Q: A tyrosine stands out from a loop on this target, a type 11 methyltransferase from Methanosalsum. How does a minibinder meet it?

Target: MLVEPLYFMKFSSKYDRIAFLYNILETPIEHFMFKSWRKKVIPEIHGNILEVGLGTGKNLAYYPDDAKVTGIDVSPNMLKIAKRDHDRDMTNFATMAAEYLGFADDTFDYVVSTFVLCVVADPEKASKEMKRVCKPGGCIINIEHMRSNSEFIAFFEDMFNPVSKALLDEHINRNIPAIIEKSGLRIIEERDMGLVDVFRLIRSSPR

Starting binder: MKITADVYAKTADPDDYGIIAVKVDGNIVAVEHLDENGEVIKAFLDFDYDDVTPEEIEAALKEGRAETLRLKEAGELPR

Co-folded model of the target and the binder:
Amino acid sequence: MLVEPLYFMKFSSKYDRIAFLYNILETPIEHFMFKSWRKKVIPEIHGNILEVGLGTGKNLAYYPDDAKVTGIDVSPNMLKIAKRDHDRDMTNFATMAAEYLGFADDTFDYVVSTFVLCVVADPEKASKEMKRVCKPGGCIINIEHMRSNSEFIAFFEDMFNPVSKALLDEHINRNIPAIIEKSGLRIIEERDMGLVDVFRLIRSSPR
Amino acid sequence: MKITADVYAKTADPDDYGIIAVKVDGNIVAVEHLDENGEVIKAFLDFDYDDVTPEEIEAALKEGRAETLRLKEAGELPR
Repeated sequence: MLVEPLYFMKFSSKYDRIAFLYNILETPIEHFMFKSWRKKVIPEIHGNILEVGLGTGKNLAYYPDDAKVTGIDVSPNMLKIAKRDHDRDMTNFATMAAEYLGFADDTFDYVVSTFVLCVVADPEKASKEMKRVCKPGGCIINIEHMRSNSEFIAFFEDMFNPVSKALLDEHINRNIPAIIEKSGLRIIEERDMGLVDVFRLIRSSPR
Repeated sequence: MKITADVYAKTADPDDYGIIAVKVDGNIVAVEHLDENGEVIKAFLDFDYDDVTPEEIEAALKEGRAETLRLKEAGELPR
């Protein structure tokens, strides 16, 4: 079996530059949609929390003060911004790929993931790692954009997917619920968040 | 400055894969996933961590790989 050593793995400078611009230049529609869900969902997430794909840390202001948050991202530059911009107690940062988490089994009460499964090379492996590190009675929350069930909207998603993939290395038409279930997670709730059903929140239980 | 190498079993995998997490003052700076033979499947390093040298990280990883094999052979590799 050939193994590519991560010691020589390059950080994606494409992610560093494009993700930085994306976080600054997000559309007004995306801004309002994500601010609303952050206010409604994140304050209810307590205990020992892993956030996969922390980015510049926009969720950090919404976690309860008594929550212990570990934030990971593949971009050390994004984490530097998060650390600079958010002076929050009980918060740790680590550069890490979602497919290869450096935590023991059954560590976190909550795993929160925002726009990770639509980006990573191996979303099933990333989902299995989220399951592995989540406590048996814990909860995994994924917020993703994904293929719509509307033929009209899905046509535009398919039309724009090559552009999104080429510019951002992002897949906007993945069947994320199927990937989550295939990884062995039990979906408890699936909630539409915006653009009909393009943006969805999925709550899962590890089995 | 305290450099440690924590080691874990991947118990969801019947091939008994291992994980090494190298920490500096409790912060993870390197991660390796090992296959059933103790060979590195995937490694991730944070070269932008100012307080630690790559040589120190490599030494901690080497110690973690040896400890993983020792604990695995003894049936004591923690989850």

A: The binder's His33 and Lys42 lie against that residue, Tyr100, while its strands cover the neighbouring loop residues. All structures here are models, and every effect on binding comes from calculation, not experiment.

Q: What happens with leucine in place of the binder's Tyr8 and tryptophan in place of Ala43?

A: Predicted affinity is lower. Leu8, on the first strand, keeps tyrosine's contacts with target Phe103 and Ala104. On the fourth strand, Ala43 grazes target Tyr7, whereas tryptophan reaches Glu4 and Pro5. These contacts don't explain the loss.

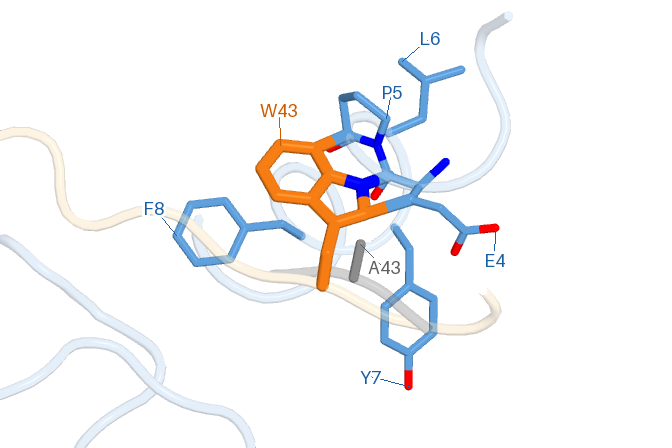
Tryptophan in place of Ala43 near target Glu4, Pro5 and Tyr7, with the old side chain gray, the new orange and target residues blue. Throughout, dashed lines are the polar contacts of just the one model drawn; the text goes by what most predictions agree on, which may be fewer bonds.

Q: And proline in place of Val31, with phenylalanine in place of Leu45?

A: This variant is a far poorer predicted binder, with no reliable placement. In the parent sequence, Val31 rests on target Gly102 and Leu45 skims Phe11. Proline lacks a backbone NH and could disrupt the third strand, though either mutation may be responsible.

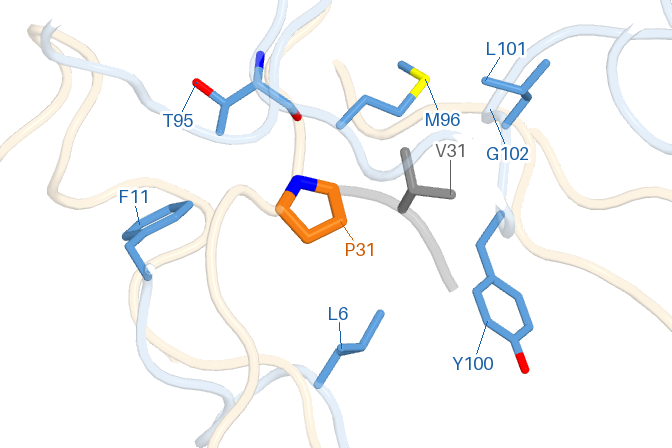
Proline in place of Val31, overlaid on the parent's pose near target Leu101 and Gly102.

Q: What about leucine in place of Ile28, again with phenylalanine in place of Leu45?

A: The pair is predicted to weaken binding, and the pose is uncertain. Ile28, on the third strand, normally contacts target Met96 and Phe103. Both variants containing Phe45 fall behind, but neither isolates it.

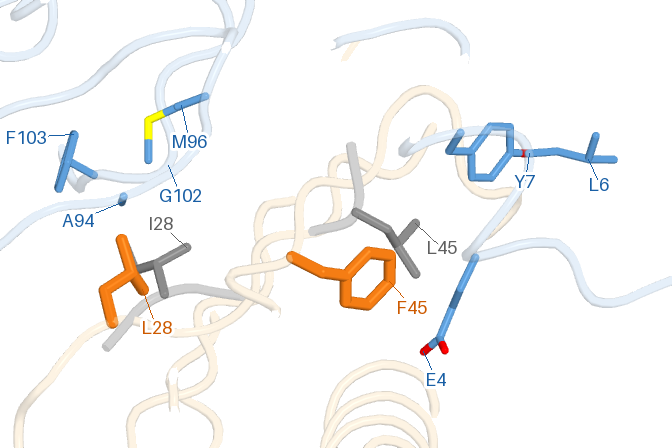
Leucine in place of Ile28 and phenylalanine in place of Leu45, with target Tyr7, Met96 and Phe103.

Q: Aspartate in place of Tyr8?

A: Predicted affinity is much lower, and no dependable pose emerges. A short, charged side chain probably cannot replace the ring's nonpolar contact with target Phe103 and Ala104.

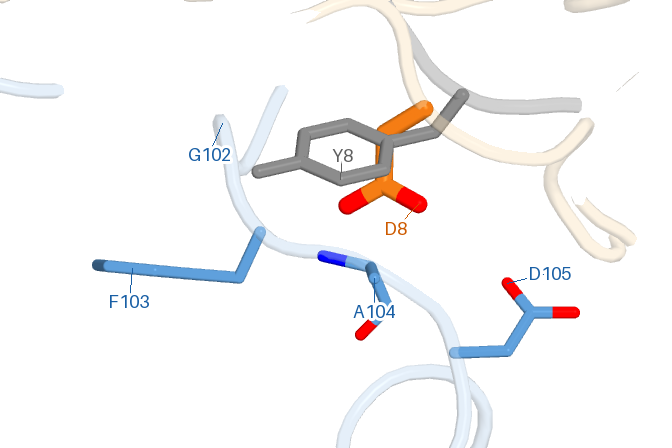
Aspartate in place of Tyr8, overlaid on the parent's pose near target Phe103 and Ala104.

Q: How does tyrosine in place of Ile41 fare?

A: It is predicted to impair binding. Ile41, on the fourth strand, brushes target Val3 and Tyr100; tyrosine brushes only Tyr100. The binder's His33 also loses its hydrogen bond to the target's Leu101 backbone, which may be the cost.

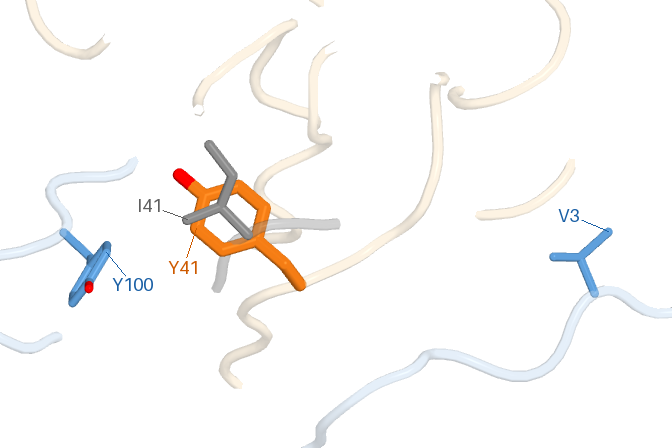
Tyrosine in place of Ile41, with target Val3 and Tyr100.

Q: Tyrosine in place of Asn27, together with arginine in place of Asp46?

A: That makes a poorer predicted binder, without a trustworthy pose. Asn27, on the third strand, and Asp46, in a loop, only graze target Asn92 and Thr95 respectively. Such faint contacts leave the decline unexplained.

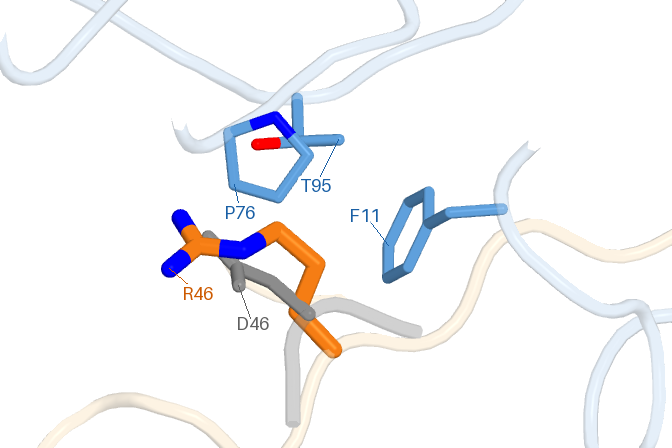
Arginine in place of Asp46, overlaid on the parent's pose near target Phe11, Pro76 and Thr95.

Q: Isoleucine in place of Tyr8, and tryptophan in place of Ile28?

A: Predicted affinity is lower. Ile8 still meets target Phe103 and Ala104, Trp28 adds Asn92 and Ala94 to Met96 and Phe103, and binder His33 gains a hydrogen bond to the Tyr100 backbone. More contact evidently need not mean a better fit.

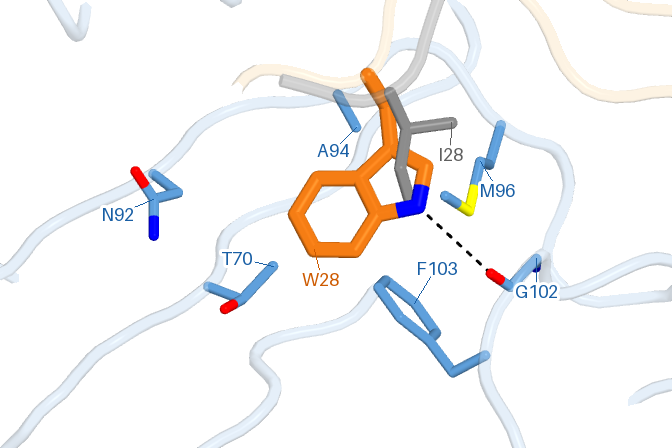
Tryptophan in place of Ile28, with target Asn92, Ala94, Met96 and Phe103.

Q: Arginine in place of Tyr8?

A: It is predicted to weaken binding greatly, leaving the pose unresolved. With both charges faring badly, the target's Phe103 and Ala104 seem to prefer an uncharged partner.

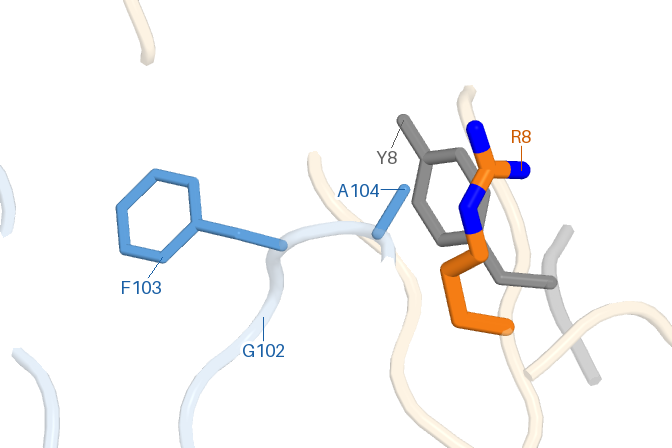
Arginine in place of Tyr8, with target Gly102, Phe103 and Ala104.

Q: Glutamate in place of Asp48, with leucine in place of Pro54?

A: This is a better predicted binder, and it becomes the parent sequence. In its loop, Asp48 skims target Pro76 and Lys80, and glutamate only Lys80. In the helix, Pro54 has no lasting target contact, but leucine reaches Leu2. Binder Asp16 now touches target Tyr100, and His33 bonds to that residue's backbone. The added nonpolar contact may help, though neither mutation is tested alone.

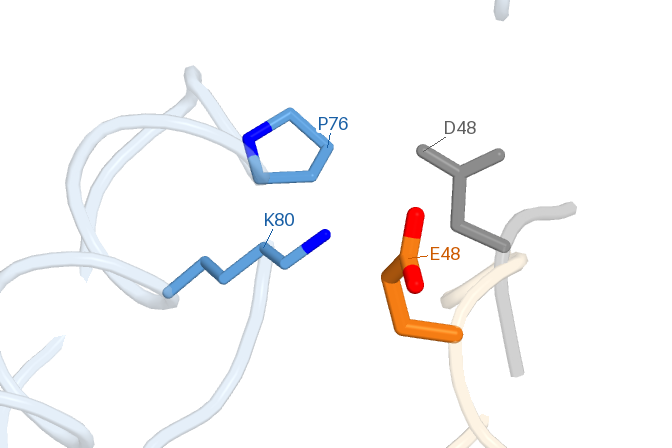
Glutamate in place of Asp48, with target Pro76 and Lys80.

Q: Alanine in place of Phe44?

A: Predicted affinity is far lower, and the binder cannot be placed with confidence. From the fourth strand, Phe44 touches target Phe11, Met96, Ala97 and Tyr100. A methyl group presumably leaves that hydrophobic space unfilled.

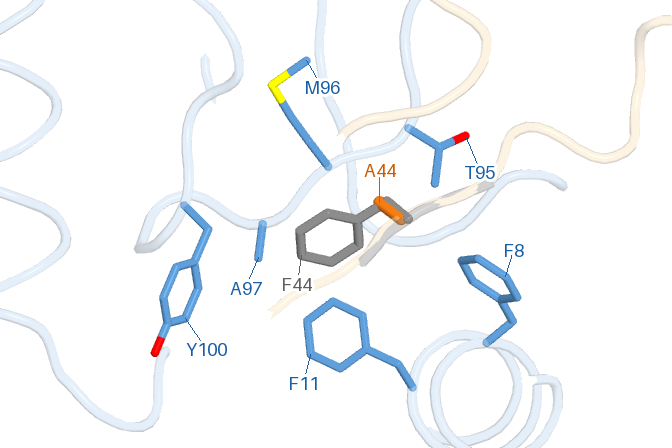
Alanine in place of Phe44, overlaid on the parent's pose near target Phe11, Met96, Ala97 and Tyr100.

Q: Arginine in place of Lys42?

A: The swap is predicted to impair binding. Arginine keeps this strand position's contact with target Tyr100 and also leans on and hydrogen-bonds to Tyr7. However, binder Asp16 loses Tyr100, so the larger group may disturb the arrangement around that ring.

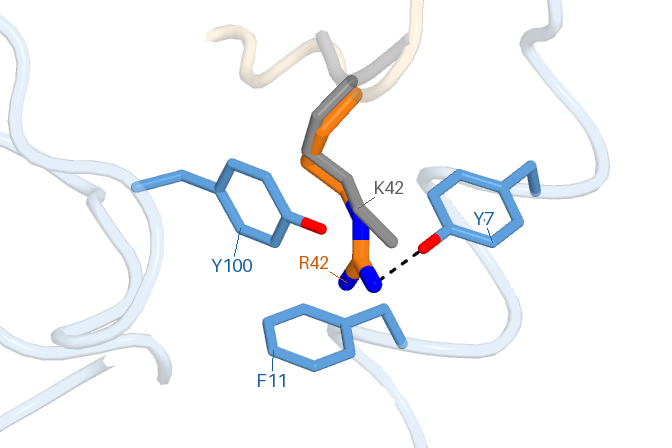
Arginine in place of Lys42, with target Tyr7 and Tyr100.

Q: Aspartate back in place of Glu48, plus alanine in place of Gly64?

A: The result is a much poorer predicted binder. Asp48 turns a light touch on target Lys80 into a salt bridge, while helix position 64 has no persistent target contact either way. The pose moves, parting binder Asp16 from Tyr100 and breaking binder Arg79's salt bridge with Asp105. Either mutation could drive that shift.

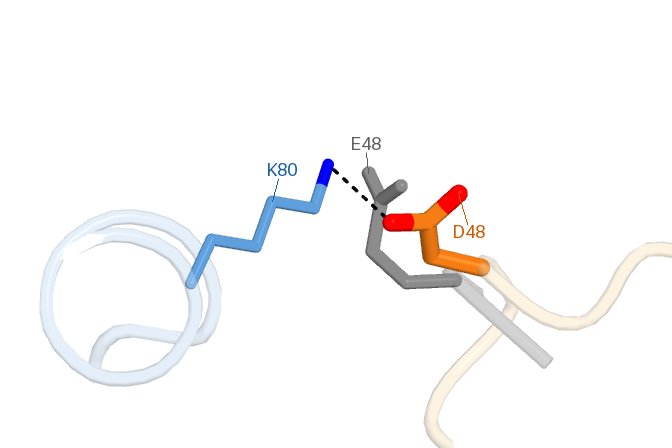
Aspartate in place of Glu48, with target Lys80.

Q: Threonine in place of His33?

A: Predicted affinity is much lower. From the third strand, histidine hydrogen-bonds to the target backbone at Tyr100 and Leu101. Threonine still touches Tyr100 but makes neither bond, probably being too short. Binder Tyr8, Ile28 and Phe44 also lose contact with Phe103, Met96 and Tyr100 respectively.

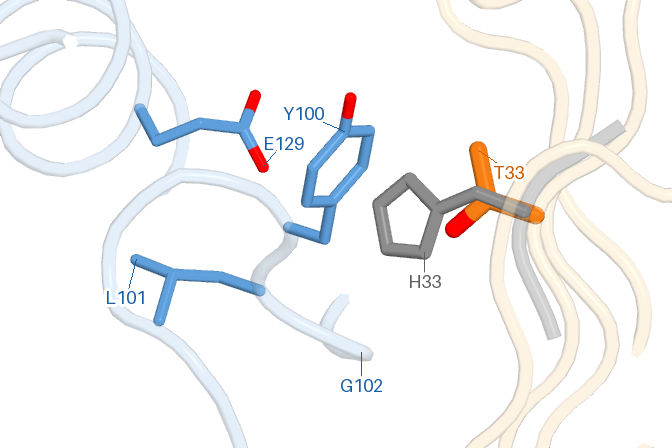
Threonine in place of His33, with target Tyr100 and Leu101.

Q: Lysine in place of His33?

A: It is predicted to impair binding severely, with no credible pose. Lysine has reach and can donate hydrogen bonds, but its flexible, charged tip may be a poor substitute for histidine's ring.

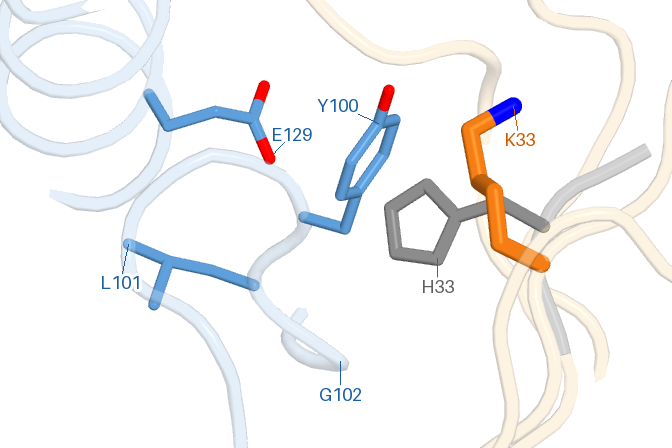
Lysine in place of His33, with target Tyr100, Leu101 and Glu129.

Q: Tyrosine in place of His33?

A: This too is a far poorer predicted binder with an uncertain pose. A ring alone seems insufficient; all three replacements suggest that histidine's size and nitrogen placement suit the target's backbone here.

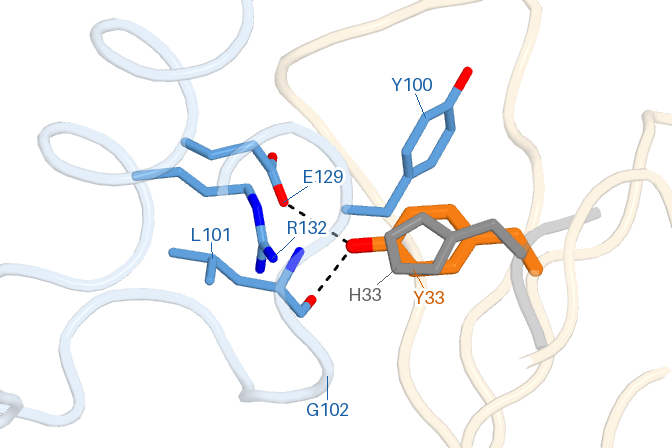
Tyrosine in place of His33, with target Tyr100, Leu101 and Arg132.

Q: Threonine in place of Asp46?

A: It is predicted to strengthen binding greatly, and it is carried forward. Where aspartate grazes target Thr95, threonine sits against Ala94 and hydrogen-bonds to the Thr95 backbone. Binder Tyr49 gains a hydrogen bond to the Phe93 backbone and Phe44 reaches Thr95, although Phe47 loses target Phe8. A small, neutral side chain likely lets this loop settle along the target's strand.

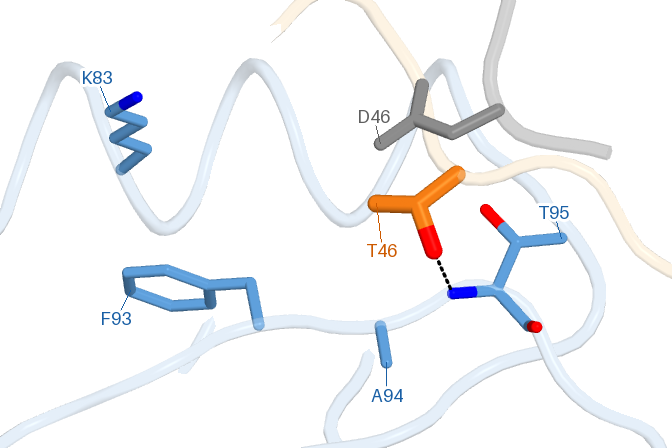
Threonine in place of Asp46, with target Phe93, Ala94 and Thr95.

Q: Which design is best overall?

A: The one combining Thr46, Glu48 and Leu54. Its predicted affinity is far higher than the starting binder's, and its interface is confidently modelled.

Final binder: MKITADVYAKTADPDDYGIIAVKVDGNIVAVEHLDENGEVIKAFLTFEYDDVTLEEIEAALKEGRAETLRLKEAGELPR

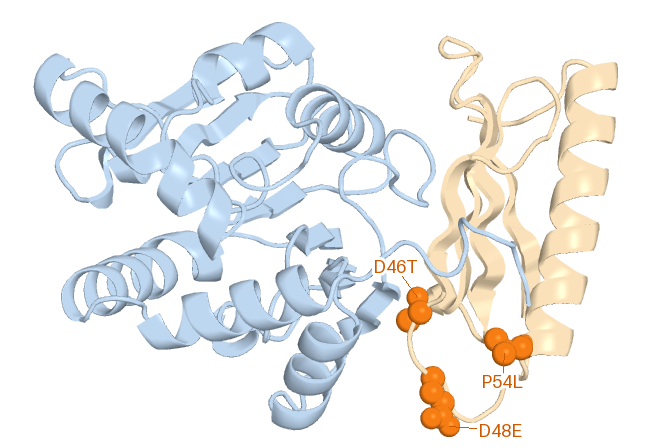
The final complex, with the target pale blue, the binder pale orange and side chains that differ from the start as orange spheres.

Q: What does this target want from a binder?

A: The predictions favor histidine at binder position 33 for the Tyr100 and Leu101 backbone, a large hydrophobic side chain like Phe44 against Met96, Ala97 and Tyr100, and an uncharged one like Tyr8 over Phe103 and Ala104. They favor small, neutral threonine at 46 beside the target's Phe93 to Thr95 strand, with Glu48 and Leu54 supported only as a pair. In the final model, binder Ile19 and Val31 cover Gly102, while Lys10, Asp16 and Arg79 form salt bridges with target Glu129, Lys125 and Asp105 respectively.

The predictions argue against charge at binder position 8, replacing His33, shrinking Phe44, or enlarging Ile41 or Lys42 beside the target's Tyr100. An extra contact is a poor bargain when it comes with the loss of others around that tyrosine.